# Nanobody design against a Bacteroidota DUF1223 domain-containing protein

Target, a DUF1223 domain-containing protein from Bacteroidota: MILKNLFTVSAFTTLMFAASAFIHKEEMKKAEPAFPSENHGFAVMELFTSEGCSSCPPADELMGQIGKEYQNRPVYILSYHVDYWNRMGWKDRFSSAENSQRQQLYSRLLQSQTYTPQLVVNGKEEFVGSDRNSIENALQNVLSDAKNSSISLSANISHKTIDVSYKTAKTDPQNKLLISLIEKKSSTQVGGGENEGHHLQHWQIVHQQNLVSLKDNPEGSTNFKLPENFSPSNWEVIGFVQNLKTGKISGVSKTAIQ

Starting nanobody, numbered sequentially along the chain: EVQLVESGGGLVQPGGSLRLSCAASGFSFSYFAMSWVRQAPGKGLEWIGRINTDGTTKYNPSLESLVTISRDNSKNTLYLQMNSLRAEDTATYYCARELPAYRGGTFYYLADVWGQGTTVTVSS

Here is the predicted structure of the unmutated complex.
Amino acid sequence: MILKNLFTVSAFTTLMFAASAFIHKEEMKKAEPAFPSENHGFAVMELFTSEGCSSCPPADELMGQIGKEYQNRPVYILSYHVDYWNRMGWKDRFSSAENSQRQQLYSRLLQSQTYTPQLVVNGKEEFVGSDRNSIENALQNVLSDAKNSSISLSANISHKTIDVSYKTAKTDPQNKLLISLIEKKSSTQVGGGENEGHHLQHWQIVHQQNLVSLKDNPEGSTNFKLPENFSPSNWEVIGFVQNLKTGKISGVSKTAIQ
Amino acid sequence: EVQLVESGGGLVQPGGSLRLSCAASGFSFSYFAMSWVRQAPGKGLEWIGRINTDGTTKYNPSLESLVTISRDNSKNTLYLQMNSLRAEDTATYYCARELPAYRGGTFYYLADVWGQGTTVTVSS
């Protein structure tokens, strides 16, 4: 029975989650726009969320706020709607099993619980996606530290597809290029489940994702189906290079779709 | 920063009643399920119950007749009403913020933020 399982696990998971929860002691300084050029830091922010999750709306809204506040900084936001909430009274139209499987990859790599809203930064640090202080601390660290390997992307409409051409800097042949088709903004009037009656706003929604091997050739192409609601101003492509055994992200870029 | 601060503990006589409060700050309180947990001296943690975002509650069956959990989202405050208190109800009482977690086809709640606790002593 669902209720029995909810009861028996809470004390154990509290200890594990509290041990991974962190730092709130020092006031964050507001980041200033004096950002250094070439091969300076970047942030890939991956949010795992659902329209059926009552705790998720604040994290979704925060992605929109962070995107605006950091619009001139190398901060890349991807929101993955997981499918495991769908049986709880509301089917999330943005959800997919692929999104849930990506979260499960991070649960293994980071030894974390699978929960929503969960935010992962640069494949290395995870925390509750509505926790602004954790986000700002993580961004401060990675924007000063990480080096962004070069990725060239272009995306063009061809008939009923979006054709994406890519070229990466030389990298470890074990690394993969993850290319995602992103809807920048959308909203839903929720008709069931925990968020019934709410108007939810979503930002940087992952609709399709392609995993590309870089083993022998650091350049090539892939494609996506053209969405029915496509518009050039509300869609983009984000690509990042990741080692799927360690989670390390070594480069990121994005492109508009022409 | 996310904080939870319990209050209202103290000395109470057997058969008495007590209302504990938990003040929440630094997060959107109304979007989270909240729980109460207690720890008697020298004992492990005992889950008391949870209140969901819609106000529905779930209680530890052994405590259900003694406790009522409520919330006031306009004050960011969680409450625990305890009645007919007994000596064995002597404990430190904690509130916790809960997140929905999923493993092996099953949902459960994960208490990710805790208060420092407030102590209740039931003694004549």

All structures and outcomes here are computed predictions of the interface, and none was checked by experiment.

## 1. T53K

The CDR2 mutation T53K scored above the starting design and became the parent. Like the threonine, Lys53 rested against target Ser54. The pose shifted, however, bringing binder Val2 against target Asp131 and letting binder Arg97 form a salt bridge with that aspartate. The gain may therefore have arisen away from the mutated site.

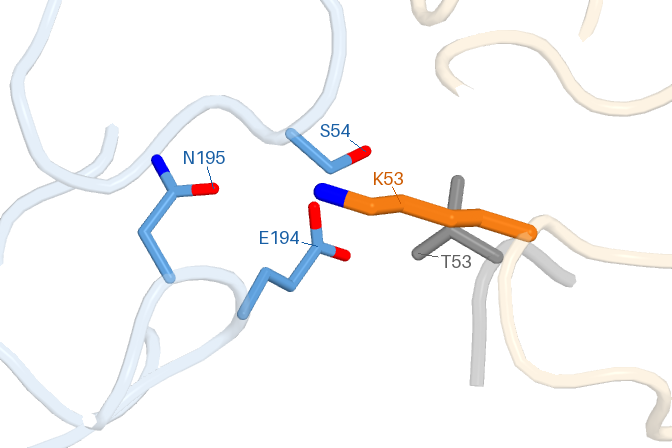
T53K near target Ser54, Glu194 and Asn195, with the old side chain in gray, the new one in orange and target residues in blue. Each close-up shows one of several predicted models, with close polar atoms joined by dashes; the text counts only contacts that most of the models share.

## 2. P100M/Y102V

With P100M/Y102V in CDR3, the candidate scored above the parent, and both mutations were carried forward. Met100 took over proline's contact with target Trp85. Val102 kept the contact with target Tyr84 and the backbone hydrogen bond to target Thr114, and now packed against that threonine too. In the adjusted pose, binder Lys53 gained a hydrogen bond to the backbone of target Ser54. A flexible methionine and a compact valine may fit this aromatic surface well, but neither was tested alone.

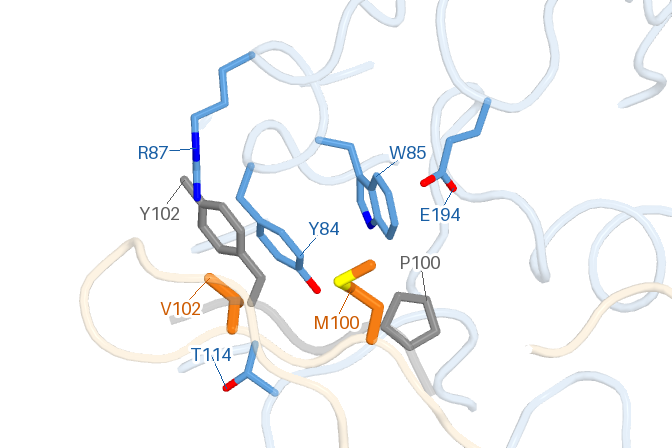
P100M/Y102V near target Tyr84, Trp85 and Thr114, with the old binder overlaid on the new pose.

## 3. Y31I/V102N

Y31I/V102N, spanning CDR1 and CDR3, scored far below the parent. The nanobody docked differently. Tyr31 had covered target Pro57 and Pro58, whereas Ile31 met target Gln104. Asn102 left target Tyr84 and Thr114 for Tyr115 and Val128, pairing its backbone with target Thr116. Either losing the ring or making a packed position polar could have undermined the original arrangement.

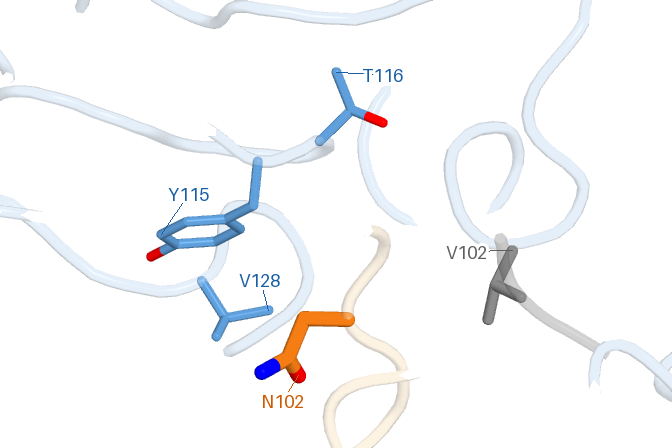
V102N near target Tyr115, Thr116 and Val128, with the old binder overlaid on the new pose.

## 4. L110F

L110F in CDR3 scored about level with the parent and was not kept. Phe110 retained leucine's contact with target Gln113 and also reached target Tyr115. There was apparently room for a larger hydrophobic side chain, but the added contact brought no clear benefit.

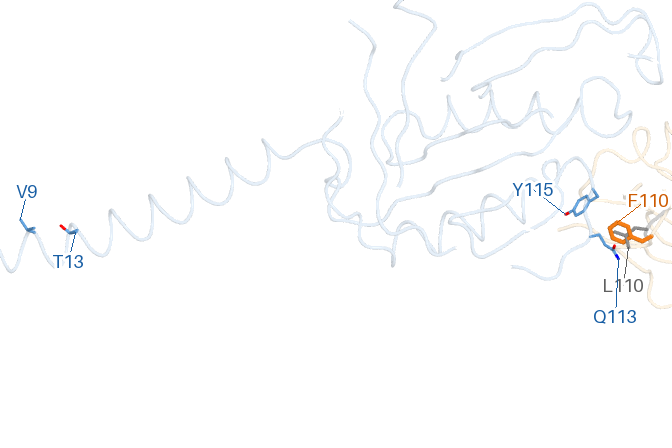
L110F near target Val9, Thr13, Gln113 and Tyr115.

## 5. Y31F

The CDR1 mutation Y31F roughly tied with the parent, so tyrosine stayed. Phe31 still lay against target Pro57 and Pro58 and additionally touched target His198. Aromatic rings commonly stack well on prolines, and the tie suggested that the hydroxyl was dispensable.

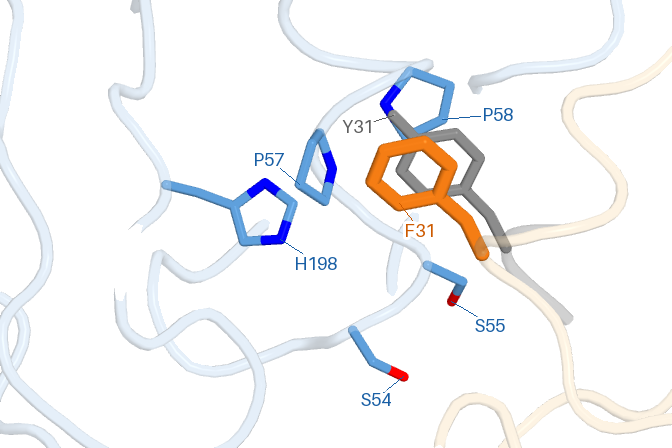
Y31F near target Pro57, Pro58 and His198.

## 6. F32L/L110D

The candidate carrying F32L/L110D, in CDR1 and CDR3, scored far below the parent. Leu32 only grazed target Ser55, against which phenylalanine had packed. Asp110 stayed on target Gln113 and added a hydrogen bond to it. Looser CDR1 packing, the cost of partly burying a charge, or both may have outweighed that bond.

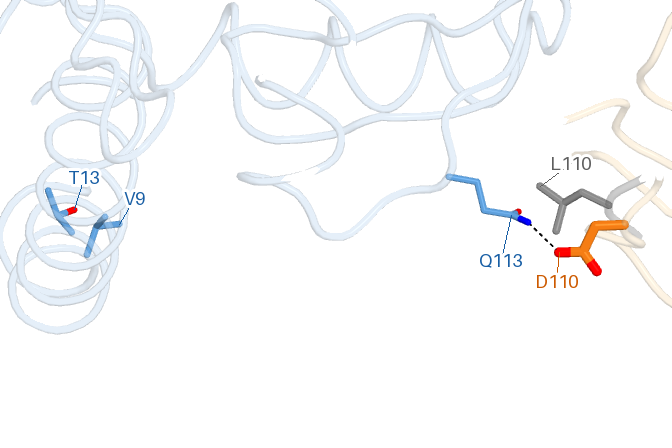
L110D near target Val9, Thr13 and Gln113.

## 7. R97S

R97S, at the base of CDR3, put the candidate far below the parent. Arginine's salt bridge to target Asp131 disappeared, Ser97 made no lasting target contact, and the nanobody adopted another pose. Because this mutation stood alone, it pointed to the long, positive side chain as an anchor for the parent's orientation.

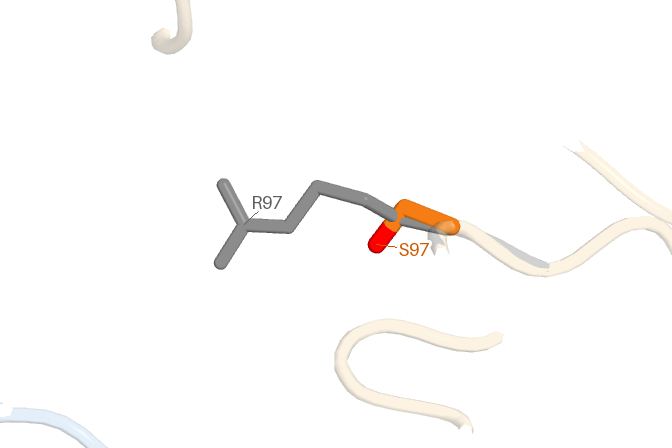
R97S with the old binder overlaid on the new pose and no target residue near enough to draw.

## 8. K53H/Y109S

K53H/Y109S, in CDR2 and CDR3, scored below the parent. Lys53 had touched target Ser54 and hydrogen-bonded to its backbone, while His53 sat on target Pro57 and Pro58 in a different binding mode. Ser109 met target Phe7, although Tyr109 had had no stable target partner. Histidine may have lacked lysine's reach and charge, or the tyrosine may have supported the shape of CDR3.

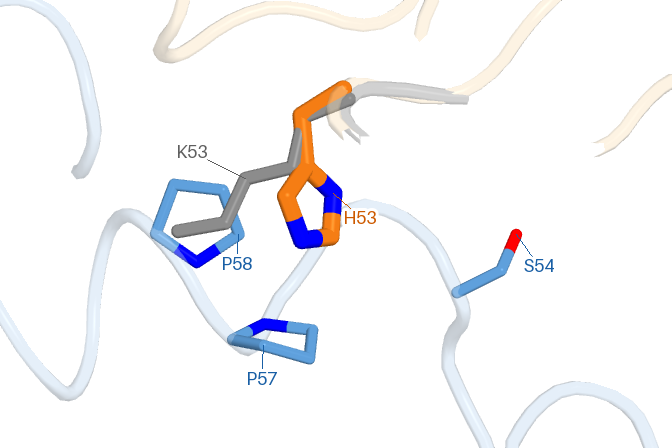
K53H near target Ser54, Pro57 and Pro58, with the old binder overlaid on the new pose.

## 9. A33Y

A33Y in CDR1 scored above the parent and was carried forward. Alanine had made no persistent target contact, but the longer Tyr33 hydrogen-bonded to target Glu194. As the pose adjusted, binder Lys53 moved its hydrogen bond from the backbone of target Ser54 to that of Glu194, and binder Arg103 gained one to target Gln113. Engaging the Glu194 loop from both CDR1 and CDR2 plausibly contributed to the gain.

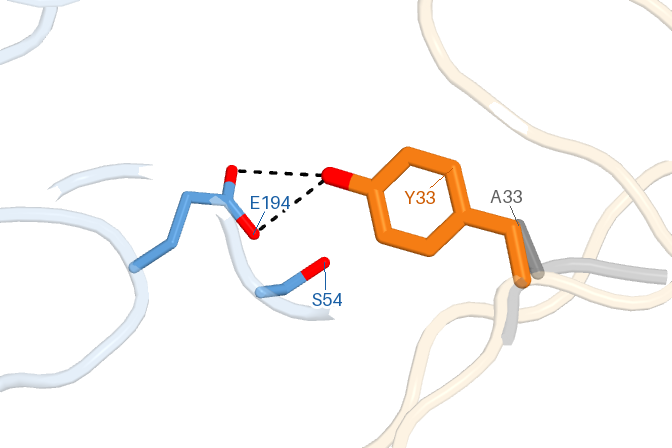
A33Y near target Ser54 and Glu194.

## 10. F32W/L99Q

Combining CDR1 and CDR3 mutations as F32W/L99Q gave a candidate that scored below the parent. Trp32 kept the contact with target Ser55 and extended to target Val128. Leu99 had touched both target Tyr115 and Val128, but Gln99 retained only Tyr115. The salt bridge from binder Arg97 to target Asp131 was lost, although binder Asp112 also moved clear of that like charge. Extra bulk at 32 or polarity at 99 may have disturbed the fit.

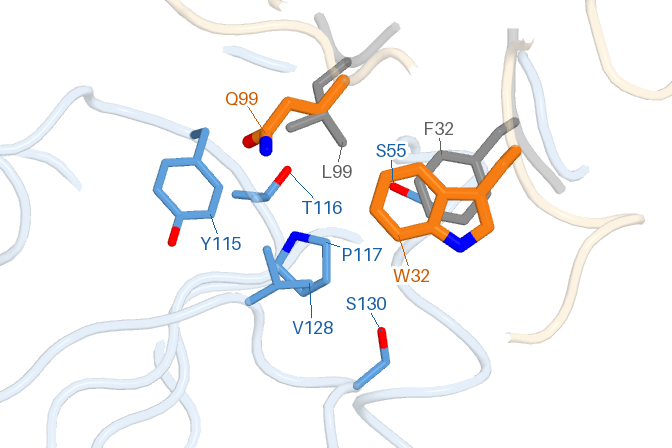
F32W/L99Q near target Ser55, Tyr115 and Val128.

## 11. F107L

The CDR3 mutation F107L scored below the parent. Phe107 had spread across target Tyr84, Trp85, Arg87 and Met88, whereas leucine reached only Met88. This patch seemed to need a broad ring as well as hydrophobicity. Binder Asp112 again moved away from target Asp131, but any relief of repulsion did not make up the loss.

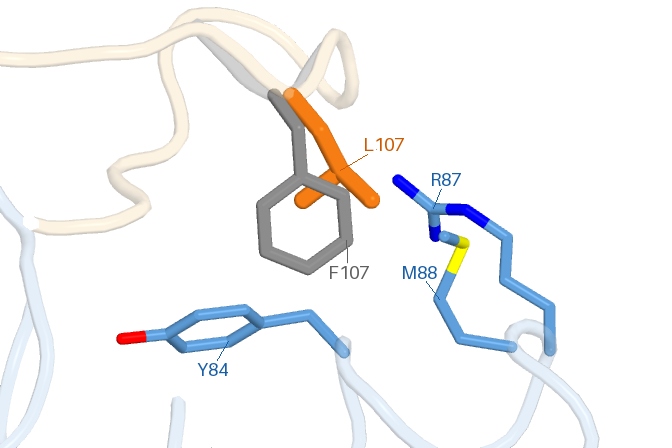
F107L near target Tyr84, Arg87 and Met88, with the old binder overlaid on the new pose.

## 12. S28R/Y33N

With S28R/Y33N in CDR1, the candidate scored below the parent. Arg28 preserved serine's contact with target Pro58 and added a salt bridge to target Glu61. Asn33, however, lost tyrosine's hydrogen bond to target Glu194, and binder Lys53 switched from that residue's backbone back to the backbone of target Ser54. Releasing Glu194 probably cost more than the salt bridge supplied, though S28R was never tested alone.

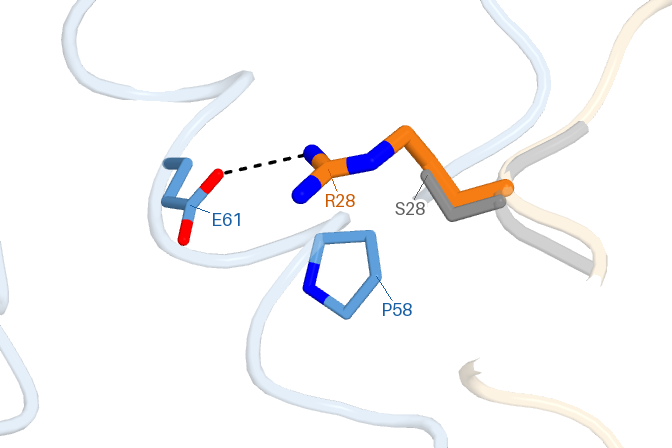
S28R near target Pro58 and Glu61.

## 13. A101M

A101M in CDR3 left the candidate below the parent. Met101 kept alanine's contact with target Tyr115 and also touched target Gln113, while binder Leu110 lost its own contact with Gln113. Binder Asp112 moved away from target Asp131 as well. The larger side chain may have displaced a useful neighbor, although the contacts did not clearly explain the drop.

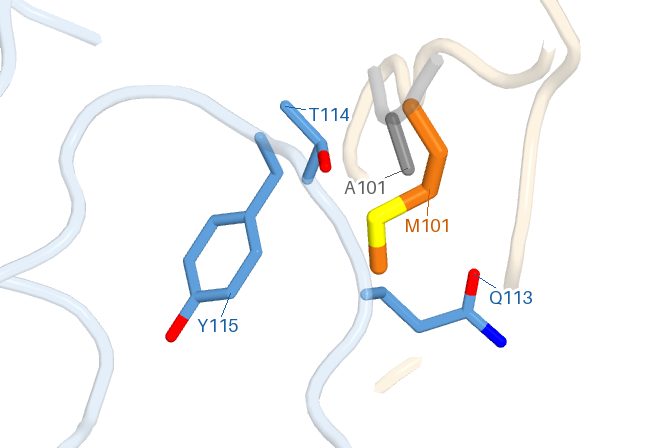
A101M near target Gln113, Thr114 and Tyr115.

## 14. Y31G

Y31G in CDR1 scored far below the parent. The packing against target Pro57 and Pro58 vanished, and the nanobody settled differently, with the Gly31 backbone hydrogen-bonded to target Thr114. Alongside the tolerated phenylalanine, this suggested that a ring here helped hold the pose. Glycine's flexibility may also have loosened the loop.

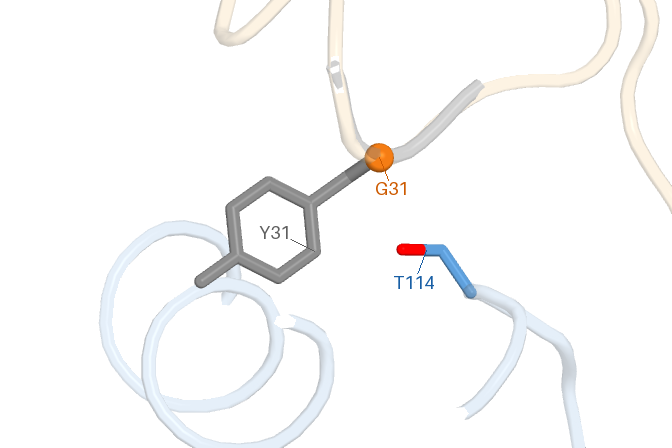
Y31G near target Thr114, with the old binder overlaid on the new pose.

## 15. F32L/A101G

The CDR1 and CDR3 pair F32L/A101G scored far below the parent. In a different pose, Leu32 lay against target Thr114 instead of Ser55. Gly101 gave up alanine's contact with target Tyr115 and only brushed target Ser55, Trp85 and Thr116. Both candidates containing F32L fell sharply, which cast suspicion on it, but each carried another mutation that could have been responsible.

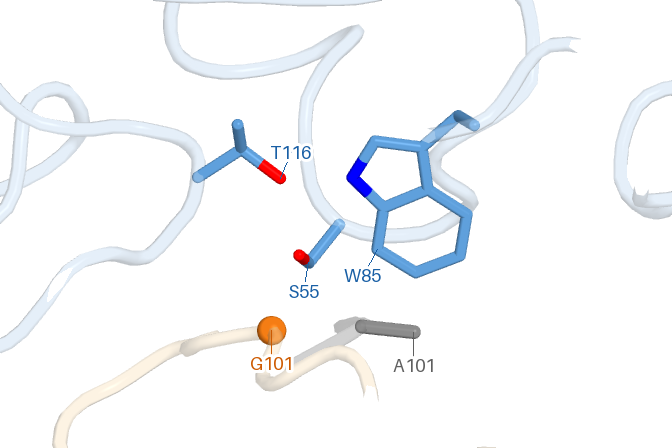
A101G near target Ser55, Trp85 and Thr116, with the old binder overlaid on the new pose.

## Final design

The best design was candidate 9, which carried A33Y/T53K/P100M/Y102V. It scored far above the starting nanobody, and its interface was predicted with confidence.

Final sequence: EVQLVESGGGLVQPGGSLRLSCAASGFSFSYFYMSWVRQAPGKGLEWIGRINKDGTTKYNPSLESLVTISRDNSKNTLYLQMNSLRAEDTATYYCARELMAVRGGTFYYLADVWGQGTTVTVSS

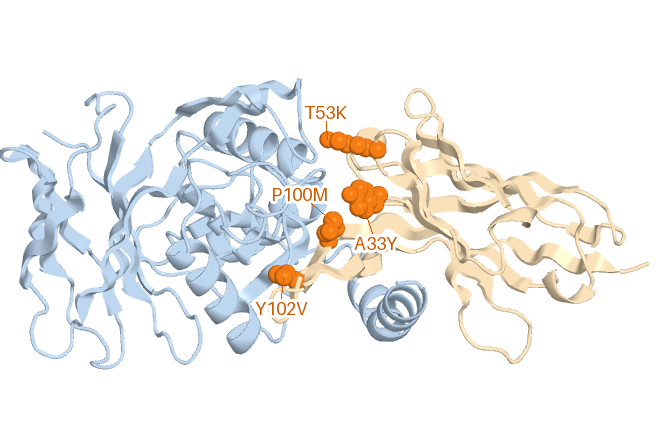
The final complex, with the target in pale blue, the binder in pale orange and the side chains changed by A33Y/T53K/P100M/Y102V as orange spheres.

## What the target wants from a binder

The predictions favored aromatic rings at binder position 31, over target Pro57 and Pro58, and at 107, across target Tyr84, Trp85, Arg87 and Met88. They also favored long side chains that reached polar partners: binder Arg97 to target Asp131, binder Tyr33 to target Glu194, and binder Lys53 to target Asn195 and the Glu194 backbone.

In CDR3, the preferred binder stretch was nonpolar, with Leu99 on target Tyr115 and Val128, Met100 on target Trp85, a small Ala101 on target Tyr115, and Val102 pairing its backbone with target Thr114. Binder position 110 accepted leucine or phenylalanine, and phenylalanine remained the safest choice at 32, against target Ser55.

Single mutations argued against removing the ring at binder position 31 or 107, losing the arginine at 97, or enlarging 101 to methionine. Paired mutations argued, less firmly, against resizing 32, shortening 33, placing histidine at 53, or putting polar or charged side chains at 99, 102 or 110. New contacts generally did not improve predicted binding when the established anchors were lost along the way.